The target is a KTSC domain-containing protein from Enterococcus, possibly just one domain of it.

Target sequence: MRMTPVKSSFLSAFGYDRDSKELCVVFPSGAYTHSGVPQNIYEGLSTAQSKDFFYRRHIAQYPIRKEN

Starting binder sequence: SGDERAARYLQRALRALRELEEEVERLRRAGDARGIERAVRRFIREQGVDPRDARRFLALARRLIRRRASEEALRRFQTEIWRYIHRRAAELQ

In silico complex, binder last:
Amino acid sequence: MRMTPVKSSFLSAFGYDRDSKELCVVFPSGAYTHSGVPQNIYEGLSTAQSKDFFYRRHIAQYPIRKEN
Amino acid sequence: SGDERAARYLQRALRALRELEEEVERLRRAGDARGIERAVRRFIREQGVDPRDARRFLALARRLIRRRASEEALRRFQTEIWRYIHRRAAELQ
């Protein structure tokens, strides 16, 4: 999964796997993966002006696991 | 495991925050200052927020009650609770 860095945000990086529909996000608390994330939601995150707000509003509710 | 606990906490807490944000937005539009304070106190109680952070959240909520509250005040309120949630998730790992 290719990770995209994010500056000036609580979310520091994100990546998406189109085949598995998994979106990985990196926060100070660690990395988390959401399952079942549609590609249009990933694209919305990619273009969002405030990625923290977009994540909280549209992504946080998808099934989640912590990476480690 | 700690990872499982952190993930479950994060999802539950972020859902609670989203619900609080939506409720506070409705109550602000309705001019219901007491409702905003009650909603924030309920969130504090249900999430087990410690007294120090509870005082901080209530202080931020009171700024939202004022008629001249800016979008900056709302963003600060949301961001501080968001920070708290991520701090708590980190503590569970």
């Amino acid at each position: 999964m290719r990770m995209t860095p994010v500056k000036s945000s609580f979310l520091s990086a994100f990546g998406y796997d189109r085949d598995s529909k998994e979106l990985c996000v990196v926060f100070p608390s660690g990395a988390y993966t959401h399952s079942g994330v549609p590609q249009n939601i990933y694209e919305g995150l990619s273009t969002a002006q405030s990625k923290d707000f977009f994540y909280r509003r549209h992504i946080a509710q998808y099934p989640i696991r912590k990476e480690n | 495991s700690g990872d499982e606990r952190a993930a479950r906490y994060l999802q539950r807490a972020l859902r609670a925050l989203r619900e609080l944000e939506e409720e506070v937005e409705r109550l602000r539009r309705a001019g219901d200052a007491r409702g905003i304070e009650r909603a924030v106190r309920r969130f504090i109680r249900e999430q087990g927020v410690d007294p120090r952070d509870a005082r901080r959240f209530l202080a931020l909520a009171r700024r939202l009650i004022r008629r001249r509250a800016s979008e900056e005040a709302l963003r600060r309120f949301q961001t501080e609770i968001w920070r708290y949630i991520h701090r708590r998730a980190a503590e569970l790992q």

All structures and outcomes here are computed predictions, untested by experiment.

## Candidate 1

E21V and A90G alter a binder glutamate that forms a salt bridge with target R56 and an alanine resting on target S29. The calculation strongly disfavors the pair. No reliable pose emerges; valine cannot keep the bridge and glycine may loosen helix 4, so either could be responsible.

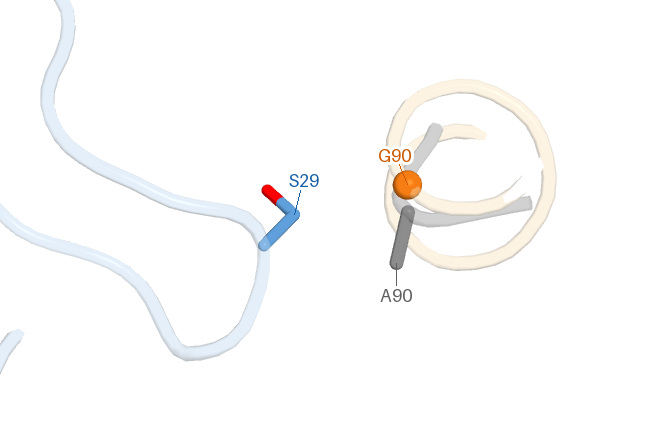
A90G beside target S29, with the old side chain gray, the new one orange and target residues blue. Throughout, dashed lines are the polar contacts of just the one model drawn; the text counts only contacts that most of the models share.

## Candidate 2

E21Y replaces the same glutamate, while H86R replaces a histidine that lies against target F10 and F27 and hydrogen-bonds to S29. This is predicted to be very damaging, leaving the binder's placement uncertain. Losing an acid and adding a base may suit the target's arginine-bearing surface poorly.

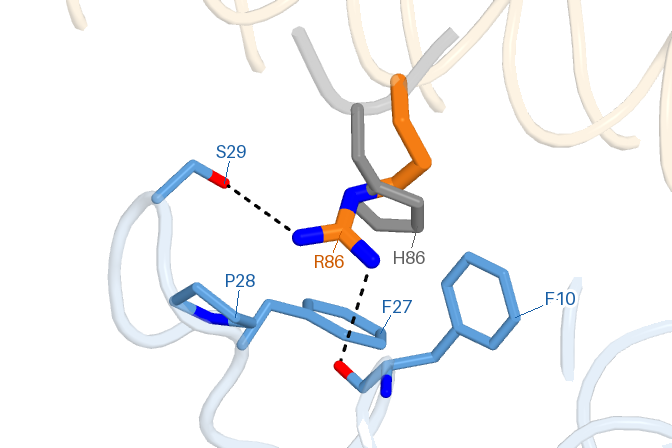
H86R with target F10, F27, P28 and S29.

## Candidate 3

H86I and A90Q change the helix 4 residues that meet target S29. The candidate is heavily disfavored, and the model settles on no dependable complex. Isoleucine cannot make histidine's hydrogen bond, and glutamine may crowd the target's loop.

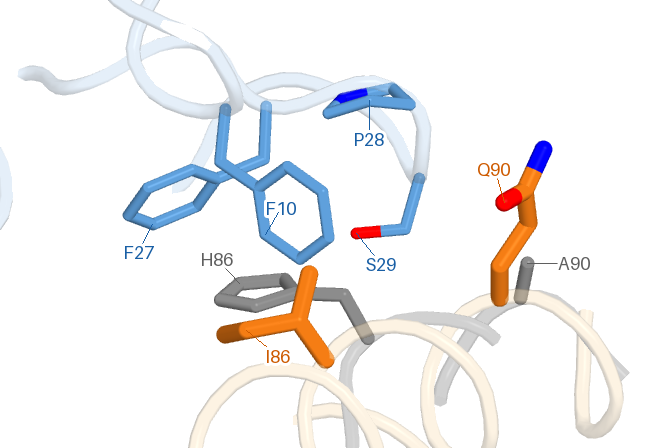
H86I and A90Q with target F10, F27, P28 and S29.

## Candidate 4

On helix 1, A7I enlarges a residue touching target R65, and L10E puts a charge where leucine meets target Y32. The prediction is that these are damaging. The binder docks differently, with both new residues against target F10 and E10 pairing with R56. Added bulk and charge probably fit the original site badly.

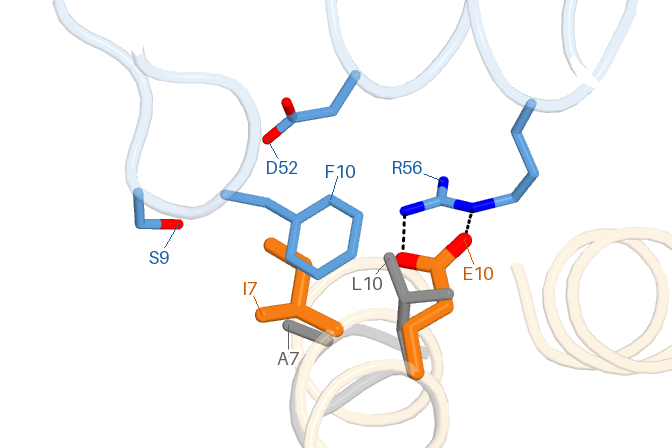
A7I and L10E, with the old binder laid onto the new pose, near target S9, F10, D52 and R56.

## Candidate 5

A7Q lengthens the alanine beside target R65, and R83K swaps a base lying on target F10. Together they are sharply disfavored by the calculation. Without a trustworthy pose the cause is unclear, though glutamine is the more drastic substitution.

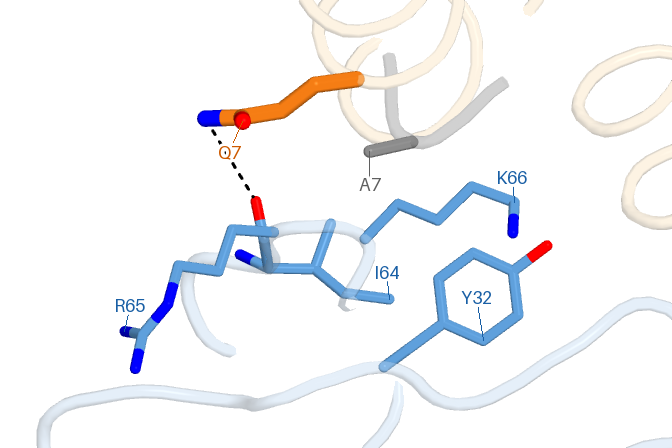
A7Q with target Y32, I64, R65 and K66.

## Candidate 6

R83K returns with R18S, which removes an arginine hydrogen-bonded to the backbone of target R57. The changes are predicted to be neutral. K83 still lies on target F10, while S18 only grazes R57. That hydrogen bond seems dispensable, and the tolerance of lysine points to A7Q as the previous candidate's problem.

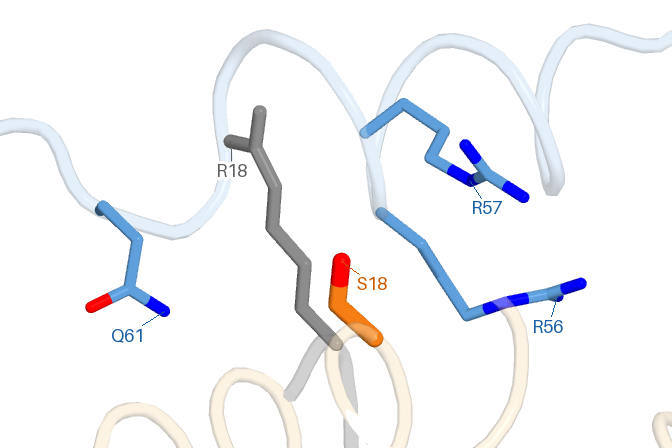
R18S with target R56, R57 and Q61.

## Candidate 7

Q78G removes a glutamine that just brushes target R56, and W82F shrinks a tryptophan set among target F10, F27, Y55 and R56. The calculation strongly favors this candidate, which becomes the running best.

F82 keeps those neighbors and adds target D52, while G78 remains marginal. Elsewhere, binder E21 settles against target R56, binder E25 pairs with R57, and binder H86 presses on S29. Less bulk may let the helices seat better, although neither change is tested alone.

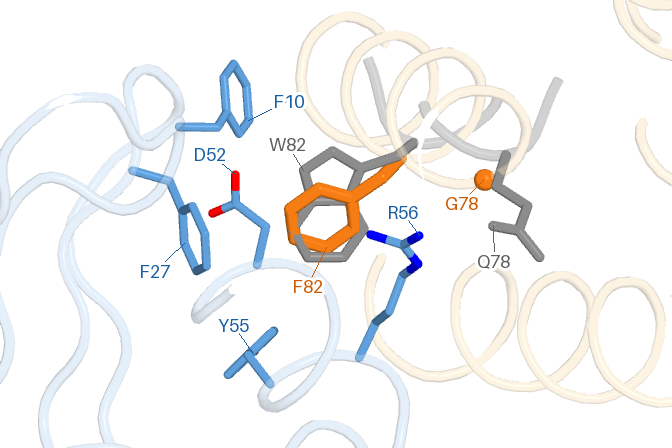
W82F and Q78G with target F10, F27, D52, Y55 and R56.

## Candidate 8

Q11N shortens a glutamine that hydrogen-bonds to the backbone of target A60, Q61 and Y62. F82Y adds a hydroxyl to the ring lying among target F10, F27 and their neighbors. The pair is disfavored relative to the running best.

N11 hardly reaches its loop. Y82 hydrogen-bonds to target D52 but leaves F27, and binder H86 and A90 lose their hold on S29. Asparagine's short reach is a plausible cause, though tyrosine may contribute.

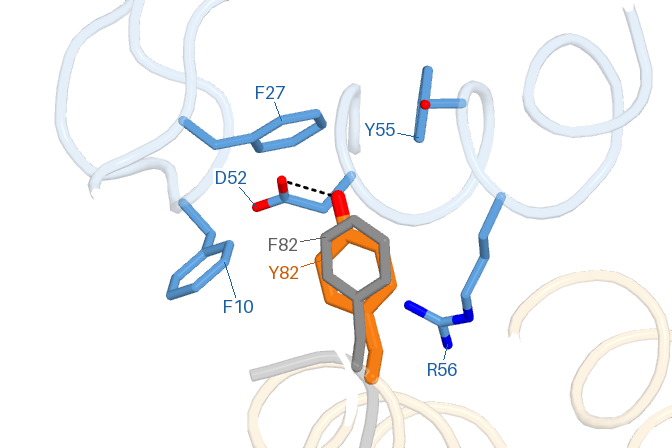
F82Y with target F10, F27, D52, Y55 and R56.

## Candidate 9

T79S trims a threonine hydrogen-bonded to target R56, and F82D puts an acid in place of the ring among the target's aromatics. This is predicted to be advantageous, and both changes join the running best.

S79 hydrogen-bonds to target D52. D82 keeps contact with target F10 and forms a salt bridge with R56, despite the nearby negative charge of D52. Binder L14 gains target Y55 and R56, and binder A7 gains Y32, while the salt bridges from binder D3 and E25 lapse. Charge pairing and closer helix 1 packing apparently outweigh the lost ring.

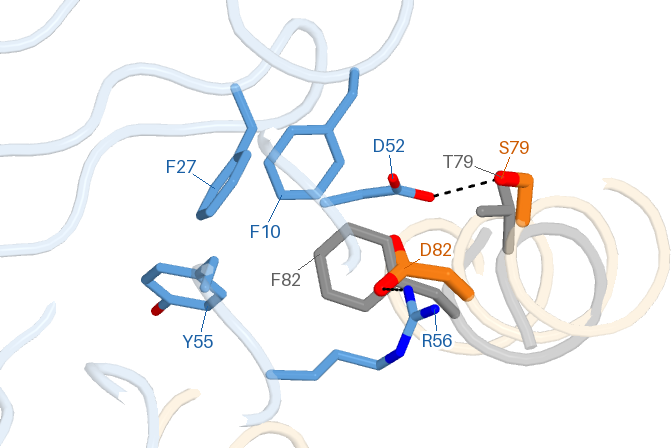
F82D and T79S with target F10, F27, D52, Y55 and R56.

## Candidate 10

A69G, in a binder loop, and R75E, on helix 4, alter residues with no lasting target contact. The calculation disfavors them. E75 merely skims target S50, and binder S79 loses its bond to D52, but other contacts appear. The cause may be indirect, such as loop flexibility or altered charge.

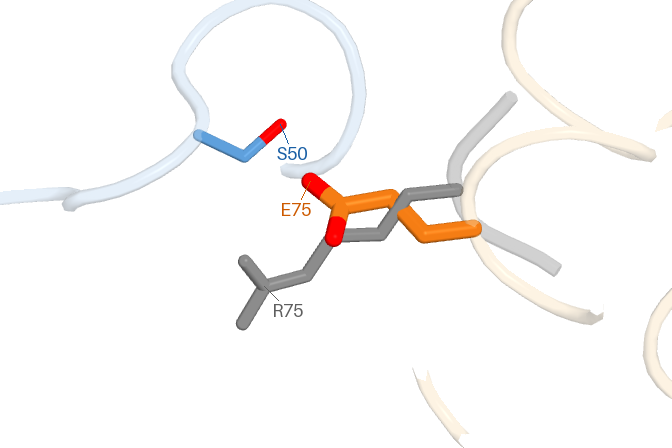
R75E near target S50.

## Candidate 11

R75E now accompanies F77L; neither original residue touches the target steadily. Here too the prediction is a damaging effect. Both replacements stay off the interface, and binder S79 again releases target D52. The shared charge reversal is the natural suspect, but it is never isolated.

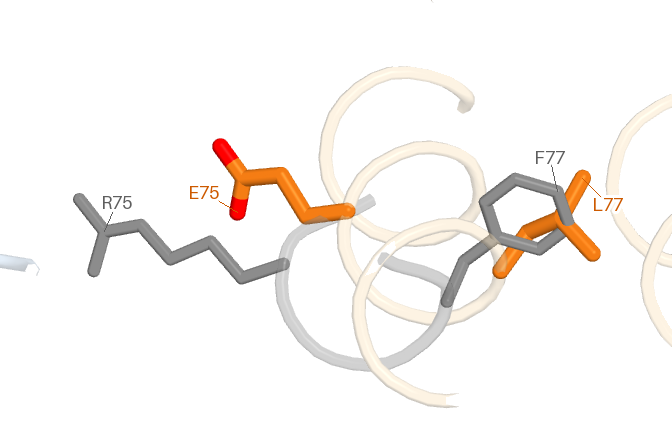
R75E and F77L, with no target residue close enough to draw.

## Candidate 12

E19A and E25D change helix 1 glutamates that make no persistent target contact in the running best. They are predicted to be tolerated, without gain, so neither is kept. Both positions remain clear of the target, which probably explains the indifference.

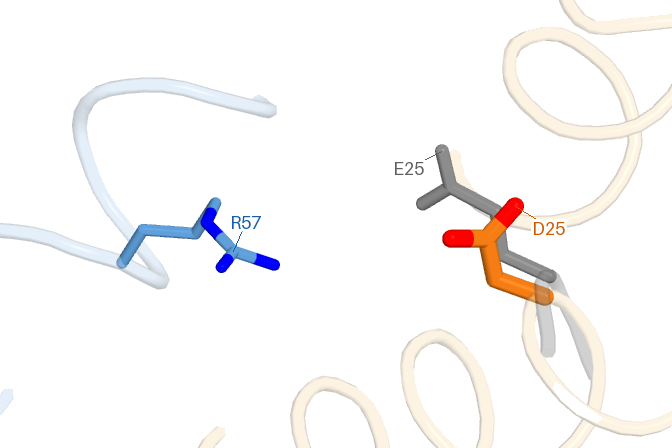
E25D near target R57.

## Candidate 13

L17I reshapes a leucine lying on target R56, and R18Q replaces the arginine against target R57. The calculation comes out heavily against this pair. I17 still meets R56, Q18 scarcely touches either target arginine, and binder S79 loses its bond to D52. Since serine was tolerated at 18, isoleucine's branching near the helix backbone is the likelier culprit, though the contacts hardly explain so large an effect.

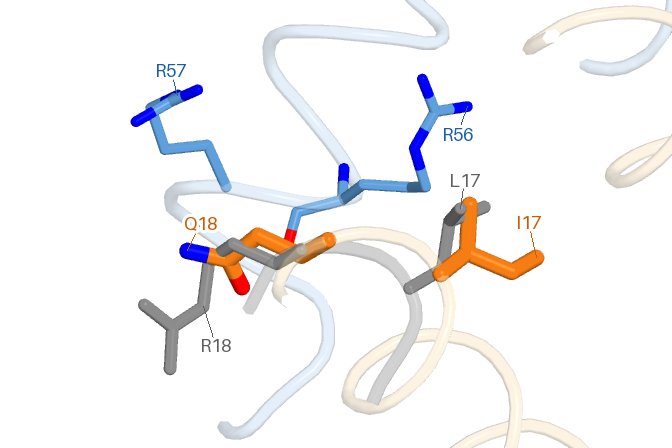
R18Q and L17I with target R56 and R57.

## Candidate 14

R15Q and R18N remove arginines that respectively hydrogen-bond to target Q61 and rest on target R57. The calculation neither favors nor disfavors them, and the running best stands. Q15 retains only packing with Q61, while N18 hydrogen-bonds to R57 and the R56 backbone. Gains and losses seem to balance. The bond from binder S79 to target D52 also disappears, so its loss alone is unlikely to explain earlier setbacks.

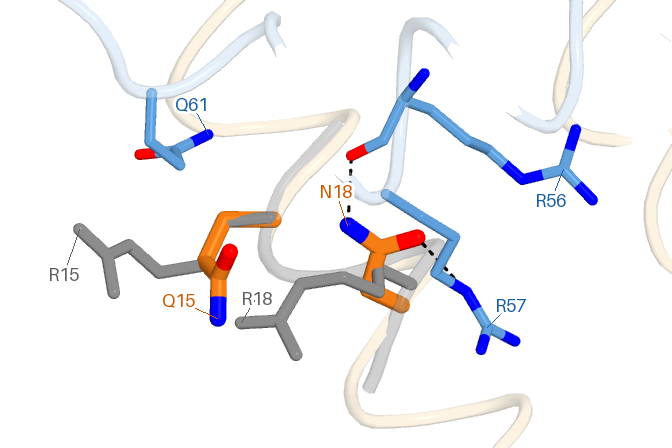
R18N and R15Q with target R56, R57 and Q61.

## Candidate 15

A7Q enlarges the alanine now tucked against target Y32 and I64, while E22K reverses a charge paired with target R57. Severe damage is predicted, with no credible pose. Glutamine probably lacks room, and lysine would be expected to repel R57.

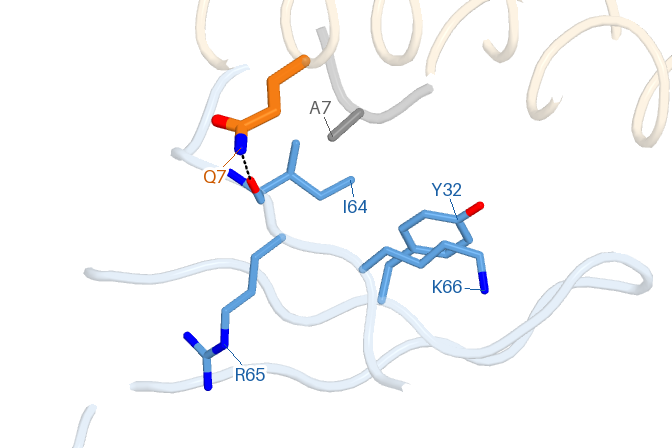
A7Q with target Y32, I64, R65 and K66.

## Candidate 16

R18A cuts back the arginine on target R57, and A90V enlarges an alanine that only just meets target S29. The result is predicted to be neutral, so neither change is retained. A18 touches target R56 and V90 covers P28 and S29, but binder Q11 loses its bonds to target Q61, perhaps offsetting the added packing.

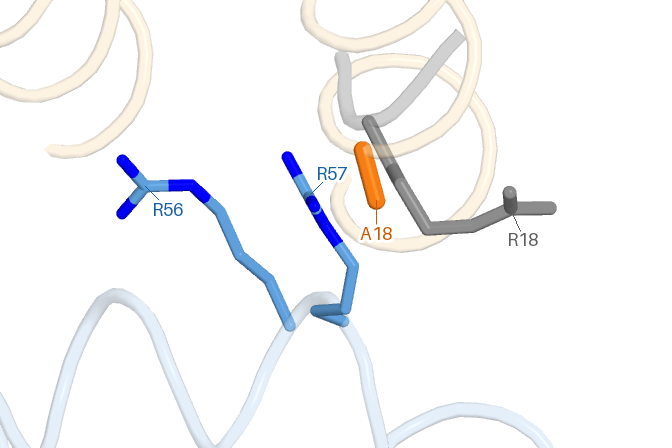
R18A with target R56 and R57.

## What the predictions favor

The overall best is candidate 9, carrying Q78G, T79S and W82D. It is strongly favored over the start and has a confidently predicted interface.

Final sequence: SGDERAARYLQRALRALRELEEEVERLRRAGDARGIERAVRRFIREQGVDPRDARRFLALARRLIRRRASEEALRRFGSEIDRYIHRRAAELQ

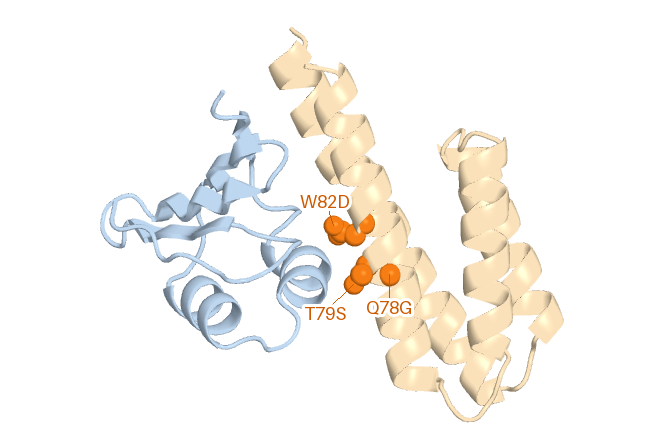
The final complex, with the target pale blue, the binder pale orange and side chains that differ from the start as orange spheres.

The predictions favor acids around the target's arginines: binder E21 and D82 for R56, and E22 for R57. Both favored steps shrink position 82, where an aromatic ring proves unnecessary, and a small polar residue at 79 can reach target D52.

On helix 1, the favored pattern is alanine at 7, leucines at 10, 14 and 17 against target Y32, Y55 and R56, and a glutamine at 11 long enough to bond to the target's A60–Y62 backbone. At the binder's far end, H86 rests on target F27, and Q93 bonds to S29 and K66. Positions 15, 18, 19, 25 and 83 appear more forgiving.

Because changes come in pairs, individual blame remains an inference. With that caveat, the predictions argue against enlarging binder A7, charging L10, shortening Q11, putting isoleucine at 17, removing the acids at 21 and 22, replacing H86 or reversing the charge of R75.